# Editing a minibinder against a GDSL-like lipase/acylhydrolase

The target is a GDSL-like lipase/acylhydrolase from Anaerobiospirillum thomasii. Its binding site consists mostly of loops, met by the strands of an 88-residue minibinder.

Target sequence: MSEFRVLCFGDSNTWGFVPVKLGQMTRRYDKNTRWSGILQKLLGDNSTVVNAGLNSRTTSSFKGSAYQGVNLNALETFLDTYTQSLPLNLVIIMLGTNDVKESIAQRAEHSARRIGLLIDMVREKTYVGDVPKVLVISPVPVRYIEDESYNLEYNAGVDESKKQAEYYKQMCLQKDVEFLDASKLVPQADGDDGVHLSAAAHAKLADAVYQKILKMF

Starting binder: GVEEAPYVHAHFEDEDGDEYVFTQPGSKLSGSTPEEVAEEILEIAVENGDIKDFEIVSVEDSDDENVQTLTVLMDGVEFRMVVSLLLR

This is the structural model for those sequences.
Amino acid sequence: MSEFRVLCFGDSNTWGFVPVKLGQMTRRYDKNTRWSGILQKLLGDNSTVVNAGLNSRTTSSFKGSAYQGVNLNALETFLDTYTQSLPLNLVIIMLGTNDVKESIAQRAEHSARRIGLLIDMVREKTYVGDVPKVLVISPVPVRYIEDESYNLEYNAGVDESKKQAEYYKQMCLQKDVEFLDASKLVPQADGDDGVHLSAAAHAKLADAVYQKILKMF
Amino acid sequence: GVEEAPYVHAHFEDEDGDEYVFTQPGSKLSGSTPEEVAEEILEIAVENGDIKDFEIVSVEDSDDENVQTLTVLMDGVEFRMVVSLLLR
Repeated sequence: MSEFRVLCFGDSNTWGFVPVKLGQMTRRYDKNTRWSGILQKLLGDNSTVVNAGLNSRTTSSFKGSAYQGVNLNALETFLDTYTQSLPLNLVIIMLGTNDVKESIAQRAEHSARRIGLLIDMVREKTYVGDVPKVLVISPVPVRYIEDESYNLEYNAGVDESKKQAEYYKQMCLQKDVEFLDASKLVPQADGDDGVHLSAAAHAKLADAVYQKILKMF
Repeated sequence: GVEEAPYVHAHFEDEDGDEYVFTQPGSKLSGSTPEEVAEEILEIAVENGDIKDFEIVSVEDSDDENVQTLTVLMDGVEFRMVVSLLLR
């Protein structure tokens, strides 16, 4: 039986991190609330949406990126995740939020280029089935936060996070892949922590992704 | 050591499959094993008021020295807790 298979490769806003103060426990949004789970429901029972969100994932290495039992660098981990998920009809990539943290400070153009390398892997390393389509989502920009009980490391990246959409759009045009600007749905991260998305924002993203899929297929 | 990690994420799953995460800067931690780090994280959760108390019920044997799975009680509720450390 043929099924429609989607890989959602991303960070904490794909994993479903509920916004919280630094150093406090939080819950993962359940599958009816996080955007990949809503997307699964919209696509129906003959579809499988694989959530490959990883809290703190970046597009580049940085000091400590391979600590804590996981490797946070997408360039080093995408291929294994991708090939283990095959066959696929669609790969959705939403990354770049963590790249703008003060200690990492990657420019939007460089994040776009690294995502372009992931697209190249999809085209060159599809060992099972047909090469899937790719959708790149530029993430919702981070928001400045004054409350010191939250992680303030993203404050230095607010301006750079706003630049990602244009650089990602141009990279997608050059790579001939589909693009979605999440900031058109949610102008800035609406969780109290300035980084993570509310339940309502997750729902808006799921709906937009679903509508994009209908046009792509 | 653990203090060099920007963050340590401890993942939890309850009996209903609901998932949680507790994130701490590595600079607040000093454990040299995943089990020691897990206990520190639970102690911090108590200090922060996220939970009132905890009990480590069991620790799984692991072939990976960087990963520890534990069964814990937090406020009387059973969770599967996973802590990962990487060696360089």

At the start, binder strand 2 runs along target G23 to R28, making backbone hydrogen bonds and reaching target W15 and F17. Binder strands 1 and 5 meet another target loop around Y67 and Q68. All structures and outcomes here come from computational prediction, and none is confirmed by experiment.

## Design 1: Y7D, Y20L, L86R, R88L

Together, Y7D, Y20L, L86R and R88L rank far lower than the starting binder, which remains the current lead. In the lead, binder Y7 on strand 1 hydrogen-bonds to target Q68, N151 and E153, while binder Y20 on strand 2 lies against target M25, T26 and R27. Binder L86 on strand 5 rests on target Y67, Q68 and V70, and binder R88 is peripheral. The variant cannot be placed reliably, so lost aromatic surface and new charges are only possible causes.

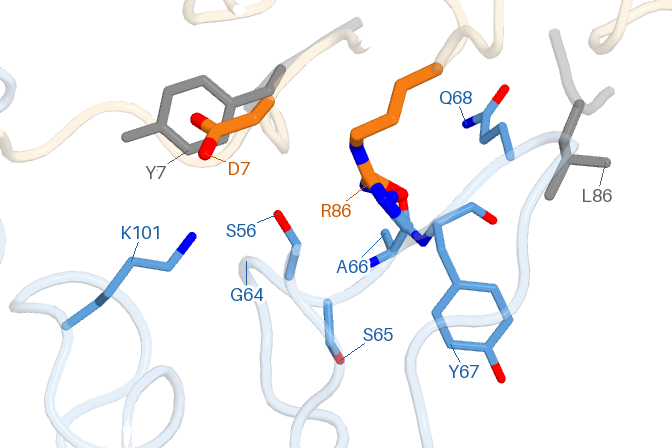
Binder edits Y7D and L86R near target S56, Y67, Q68 and K101, with old side chains gray, new ones orange and target residues blue. Here and below, any dashes link polar atoms that lie close in one sampled model; the description keeps to bonds found in a majority of the models.

## Design 2: Y7F, Y20E, L85E

The combination of Y7F, Y20E and L85E is predicted to bind much more weakly than the current lead and is dropped. Phenylalanine keeps the ring at binder position 7 but lacks the hydrogen-bonding hydroxyl. Glutamates replace the broad packing face of binder Y20 and the strand 5 leucine that grazes target Q68 and G69. No dependable complex emerges to show which change matters.

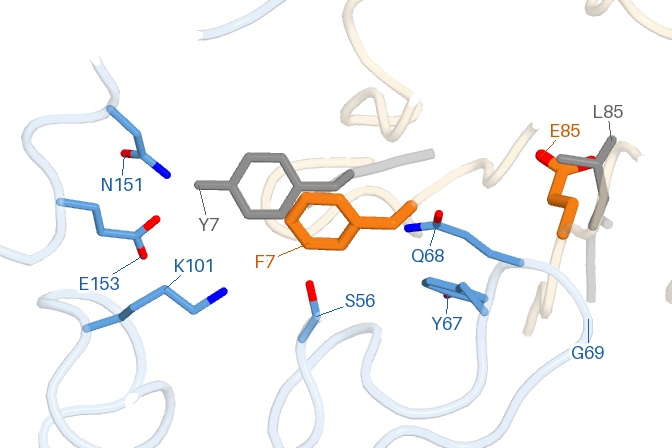
Y7F and L85E overlaid on the earlier pose, near target Q68, G69, N151 and E153.

## Design 3: A5R, H11V, F12M, L85Q

A5R, H11V, F12M and L85Q underperform badly in silico, leaving the current lead in place. Three packing contacts are altered at once: binder A5 with target Y67, binder H11 with target W15, and binder F12 with target M25. Removing two rings from strand 1 may loosen the fit, although the variant's placement is too uncertain to tell.

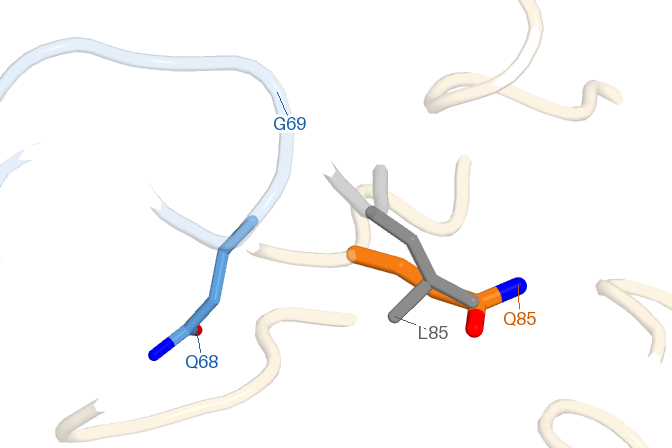
L85Q overlaid on the earlier pose, beside target Q68 and G69.

## Design 4: D18W, V21Y, F22D, D50I

D18W, V21Y, F22D and D50I are predicted to diminish binding sharply and are not kept. In the current lead, binder D18 forms a salt bridge with target R27, and binder loop residue D50 touches target Q24. Binder V21 nestles against target W15 and F17, while binder F22 covers target G23 to M25. Tyrosine may crowd the valine's space, and aspartate is a poor substitute for a nonpolar ring. Both are inferences, since the model finds no convincing arrangement.

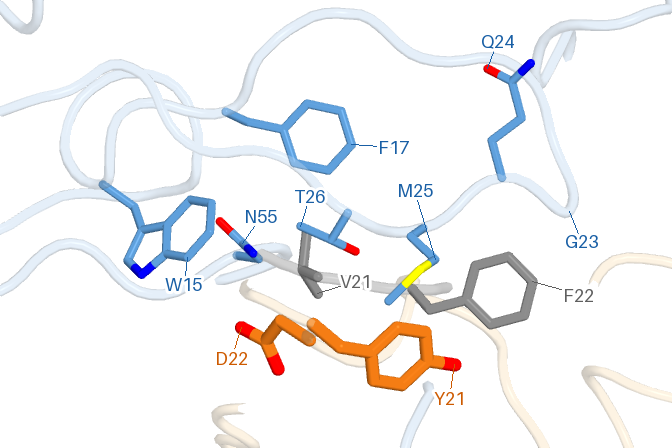
V21Y and F22D among target W15, F17 and G23 to T26.

## Design 5: E4Q, Y7K, S84V, L86K

With E4Q, Y7K, S84V and L86K, the binder ranks far lower, and the current lead stands. All four original residues face the target loop around Y67 and Q68: binder E4 hydrogen-bonds to target Y67, and binder S84 skims target Q68 and G69. The lysines put positive charge where a ring and a leucine sit, which could be costly if partly buried. Their contacts cannot be assigned with confidence.

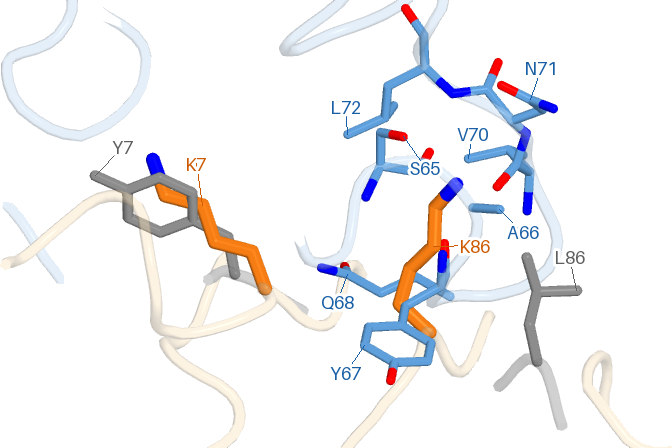
Y7K and L86K overlaid on the earlier pose, near target Y67, Q68, V70 and L72.

## Design 6: Y7H, Y20T, T23I, S84T

Y7H, Y20T, T23I and S84T give a design predicted to bind far more weakly, so none is carried forward. Binder T23 and S84 make only glancing contacts in the current lead, whereas both tyrosines are well engaged. Threonine is probably too short to span target M25 to R27 as binder Y20 does, but there is no reliable pose to check this against.

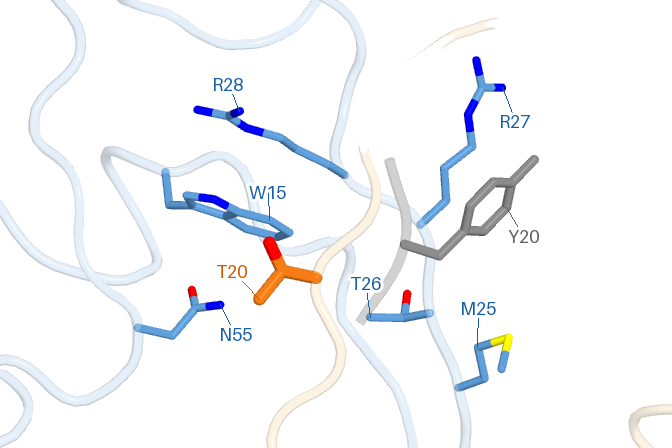
Y20T overlaid on the earlier pose, beside target W15 and M25 to R28.

## Design 7: L86Q

L86Q alone ranks far higher and becomes the current lead. The binder leucine's packing against target Y67, Q68 and V70 gives way to a glutamine that only brushes target A66 and K101, and the whole binder shifts. Binder H9 now rests on target Y67, and binder H11 both packs against and hydrogen-bonds to target Q68. In exchange, binder A5, P6 and Y7 lose contacts with target Y67, G64 and E153, respectively.

The gain belongs to this edit but seems indirect. A neutral polar side chain may release the target loop from strand 5 and let it settle against strand 1.

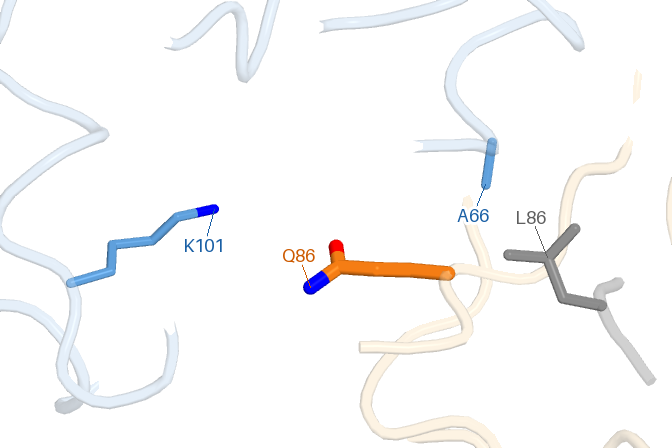
L86Q near target A66 and K101, with the earlier binder overlaid on the variant's pose.

## Design 8: P6L, H9M, P25I, V57I

P6L, H9M, P25I and V57I are predicted to boost binding, and all four enter the current lead. Binder M9 keeps the histidine's contact with target Y67, and binder loop residue I25 keeps the proline's contact with target L22. Binder L6 now lightly meets target S103 and E153, while position 57 on strand 3 stays out of contact.

Elsewhere, binder Y7 regains its hydrogen bond to target E153 but leaves target L22, binder Q24 settles against target L22 and G23, and binder S84 loses a hydrogen bond to target G69. Nonpolar side chains suit the target's tyrosine ring and leucine, and replacing two prolines may free the backbone, but no single edit can be credited.

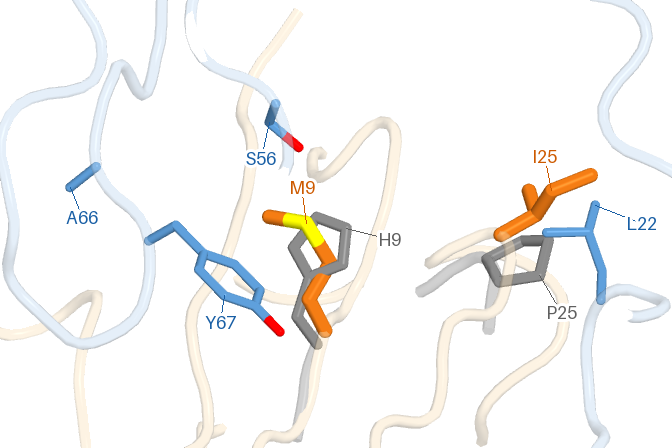
H9M and P25I with target L22, S56, A66 and Y67.

## Design 9: A10P, Y20F, Q86E, L87E

The set A10P, Y20F, Q86E and L87E heavily underperforms the current lead in silico and is discarded. In the lead, binder Q86 and L87 lie against target F62 and G64, surfaces with no charge to complement two glutamates. Proline at binder position 10 may disrupt strand 1 by removing a backbone hydrogen-bond donor. With no trustworthy pose, the effect of removing the hydroxyl from binder Y20 cannot be separated from these changes.

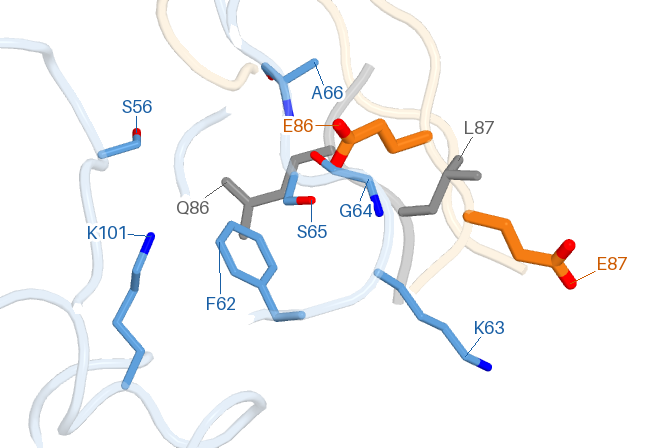
Q86E and L87E overlaid on the earlier pose, near target F62, K63, G64 and K101.

## Design 10: Y7Q, V82T, Q86L

With Y7Q, V82T and Q86L, the binder is predicted to bind more tightly and takes over as the current lead. Binder Q7 trades the tyrosine's contacts with target N151 and E153 for a hydrogen bond to target K101, a natural partner for an amide oxygen. Binder T82 on strand 5 touches target Q68 more lightly than valine does. Binder L6 and M9 gain packing against target S103 and N55, while binder Q24 and V67 lose it with target G23 and G69.

The restored binder L86 now meets target L72, a different partner from those it has at the start. The better residue at this position therefore appears to depend on the pose and the accompanying edits.

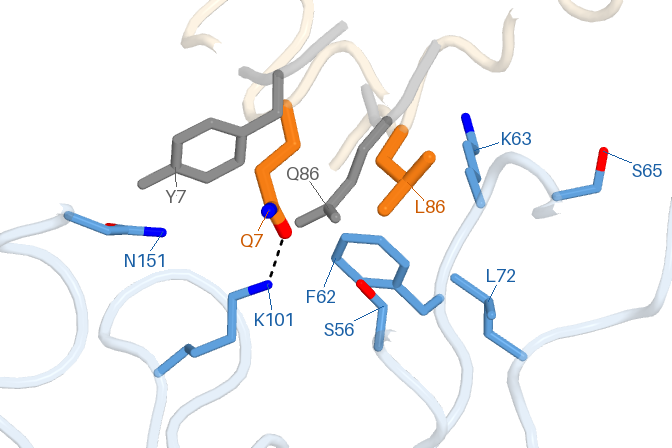
Q86L and Y7Q among target F62, L72, K101 and N151.

## Design 11: T23I, Q24K, R80E, L87P

T23I, Q24K, R80E and L87P rank far lower than the current lead and are set aside. Binder I23 retains the packing with target L22 and the backbone bond to target G23, and adds target F17. However, binder K24 gives up the glutamine's packing against target L22, binder P87 loses a light touch on target F62 and K63, and the bond from binder Q7 to target K101 disappears. Binder position 80 makes no lasting contact either way. The losses plausibly outweigh the added packing.

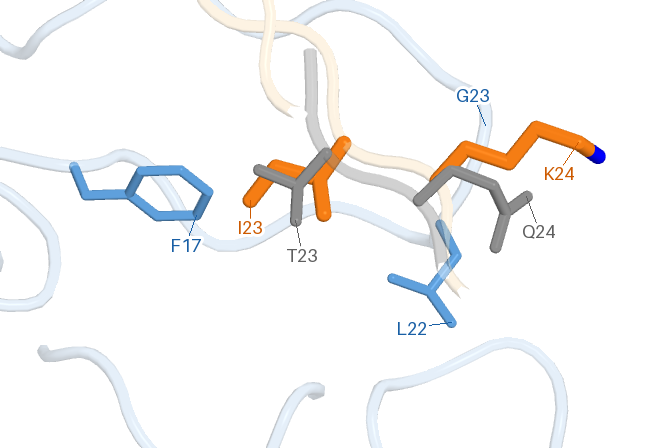
T23I and Q24K beside target F17, L22 and G23.

## Design 12: V67G, R80G, L87Y

V67G, R80G and L87Y are predicted to diminish binding, so the current lead is retained. Binder Y87 gains a backbone hydrogen bond with target K63, and binder G67 grazes target Y67 and Q68. Binder L6 and Q7 also add contacts with target F62 and S56. These gains do not explain the result. One possibility is that glycines in strands 4 and 5 destabilize the binder's sheet.

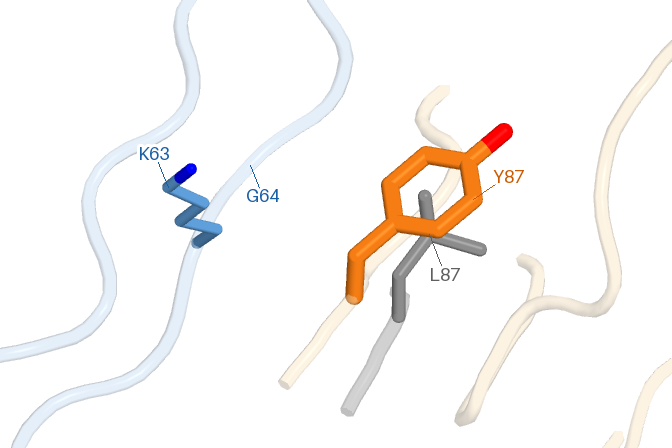
L87Y beside target K63 and G64.

## Design 13: I25L

I25L ranks about level with the current lead and is not adopted. Leucine keeps the contact with target L22 and also reaches target L152, while binder F22 picks up target M25. Either branched nonpolar residue seems adequate in this binder loop.

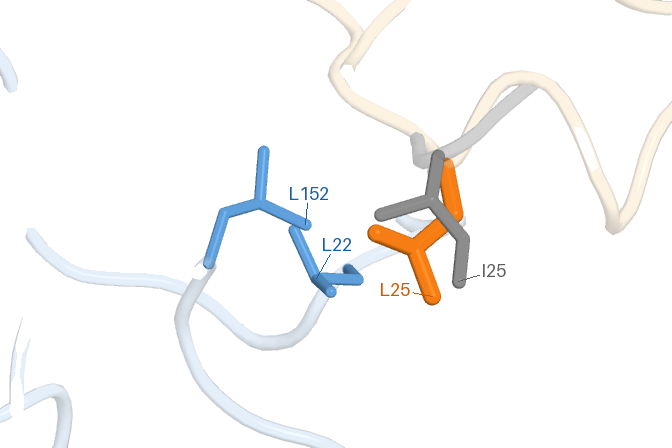
I25L with target L22 and L152.

## Design 14: D18N

D18N leaves predicted binding essentially unchanged, and the current lead keeps its aspartate. The neutral asparagine loses the salt bridge to target R27 and finds no stable replacement. That charge pair apparently contributes little, perhaps because water competes for both partners.

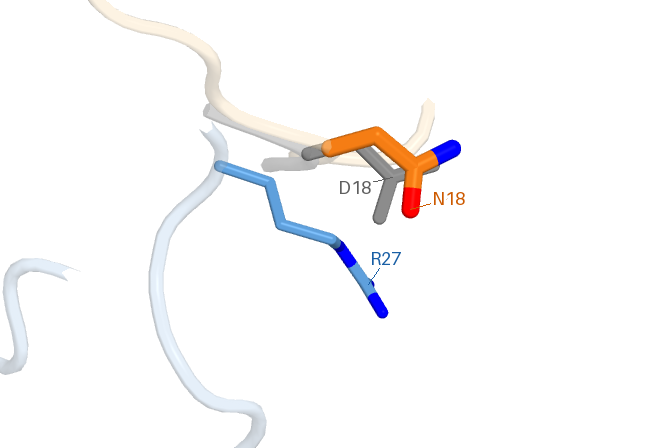
D18N beside target R27.

## Design 15: E13Q

E13Q performs about as well as the current lead in silico and is not carried forward. Neither side chain holds a contact with the target from this strand 1 position, consistent with its charge mattering little.

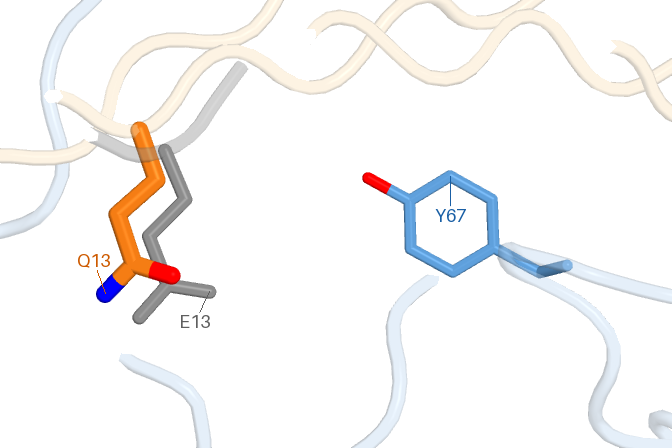
E13Q with target Y67.

## The resulting binder

Design 10 is the best overall and ranks far higher than the start, with a confidently predicted interface. It carries P6L, Y7Q, H9M, P25I, V57I and V82T, with position 86 back at leucine.

Final binder: GVEEALQVMAHFEDEDGDEYVFTQIGSKLSGSTPEEVAEEILEIAVENGDIKDFEIISVEDSDDENVQTLTVLMDGVEFRMTVSLLLR

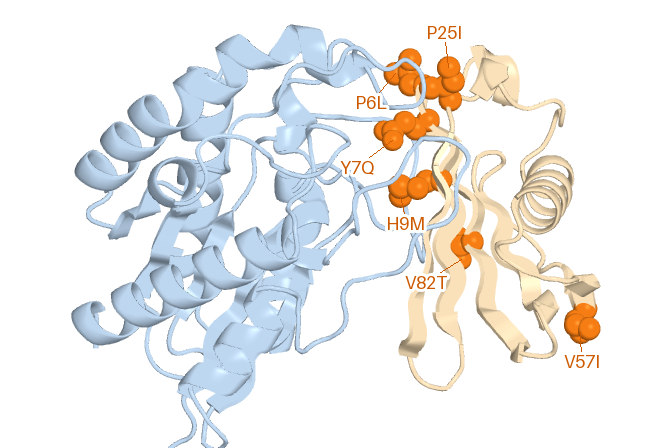
The whole final complex, with the target pale blue, the binder pale orange and side chains that differ from the start as orange spheres.

## What this target wants from a binder

The predictions favor a strand that pairs with the target backbone, with binder E19, V21 and T23 bonding to target R28, T26 and G23. Along it, the best design keeps an acidic E19 for target R28, a compact V21 against target W15 and F17, and aromatic Y20 and F22 over target G23 to R27. Binder F12 and D50 flank target M25, and isoleucine or leucine at binder position 25 covers target L22.

Across the rest of the site, the favored combination is nonpolar binder L6 and M9 against target S103 and N55, with an amide at binder position 7 for target K101. Binder position 86 does best uncharged, as glutamine or leucine depending on context. Charge at binder positions 13 and 18 appears dispensable.

The predictions disfavor designs that replace binder Y20, put charge at position 86, or introduce glycine or proline into strands. Each of these occurs only alongside other edits, so the cautions are tentative. Extra contacts alone do not guarantee a higher rank, and an edit is best judged by how the whole modelled interface responds.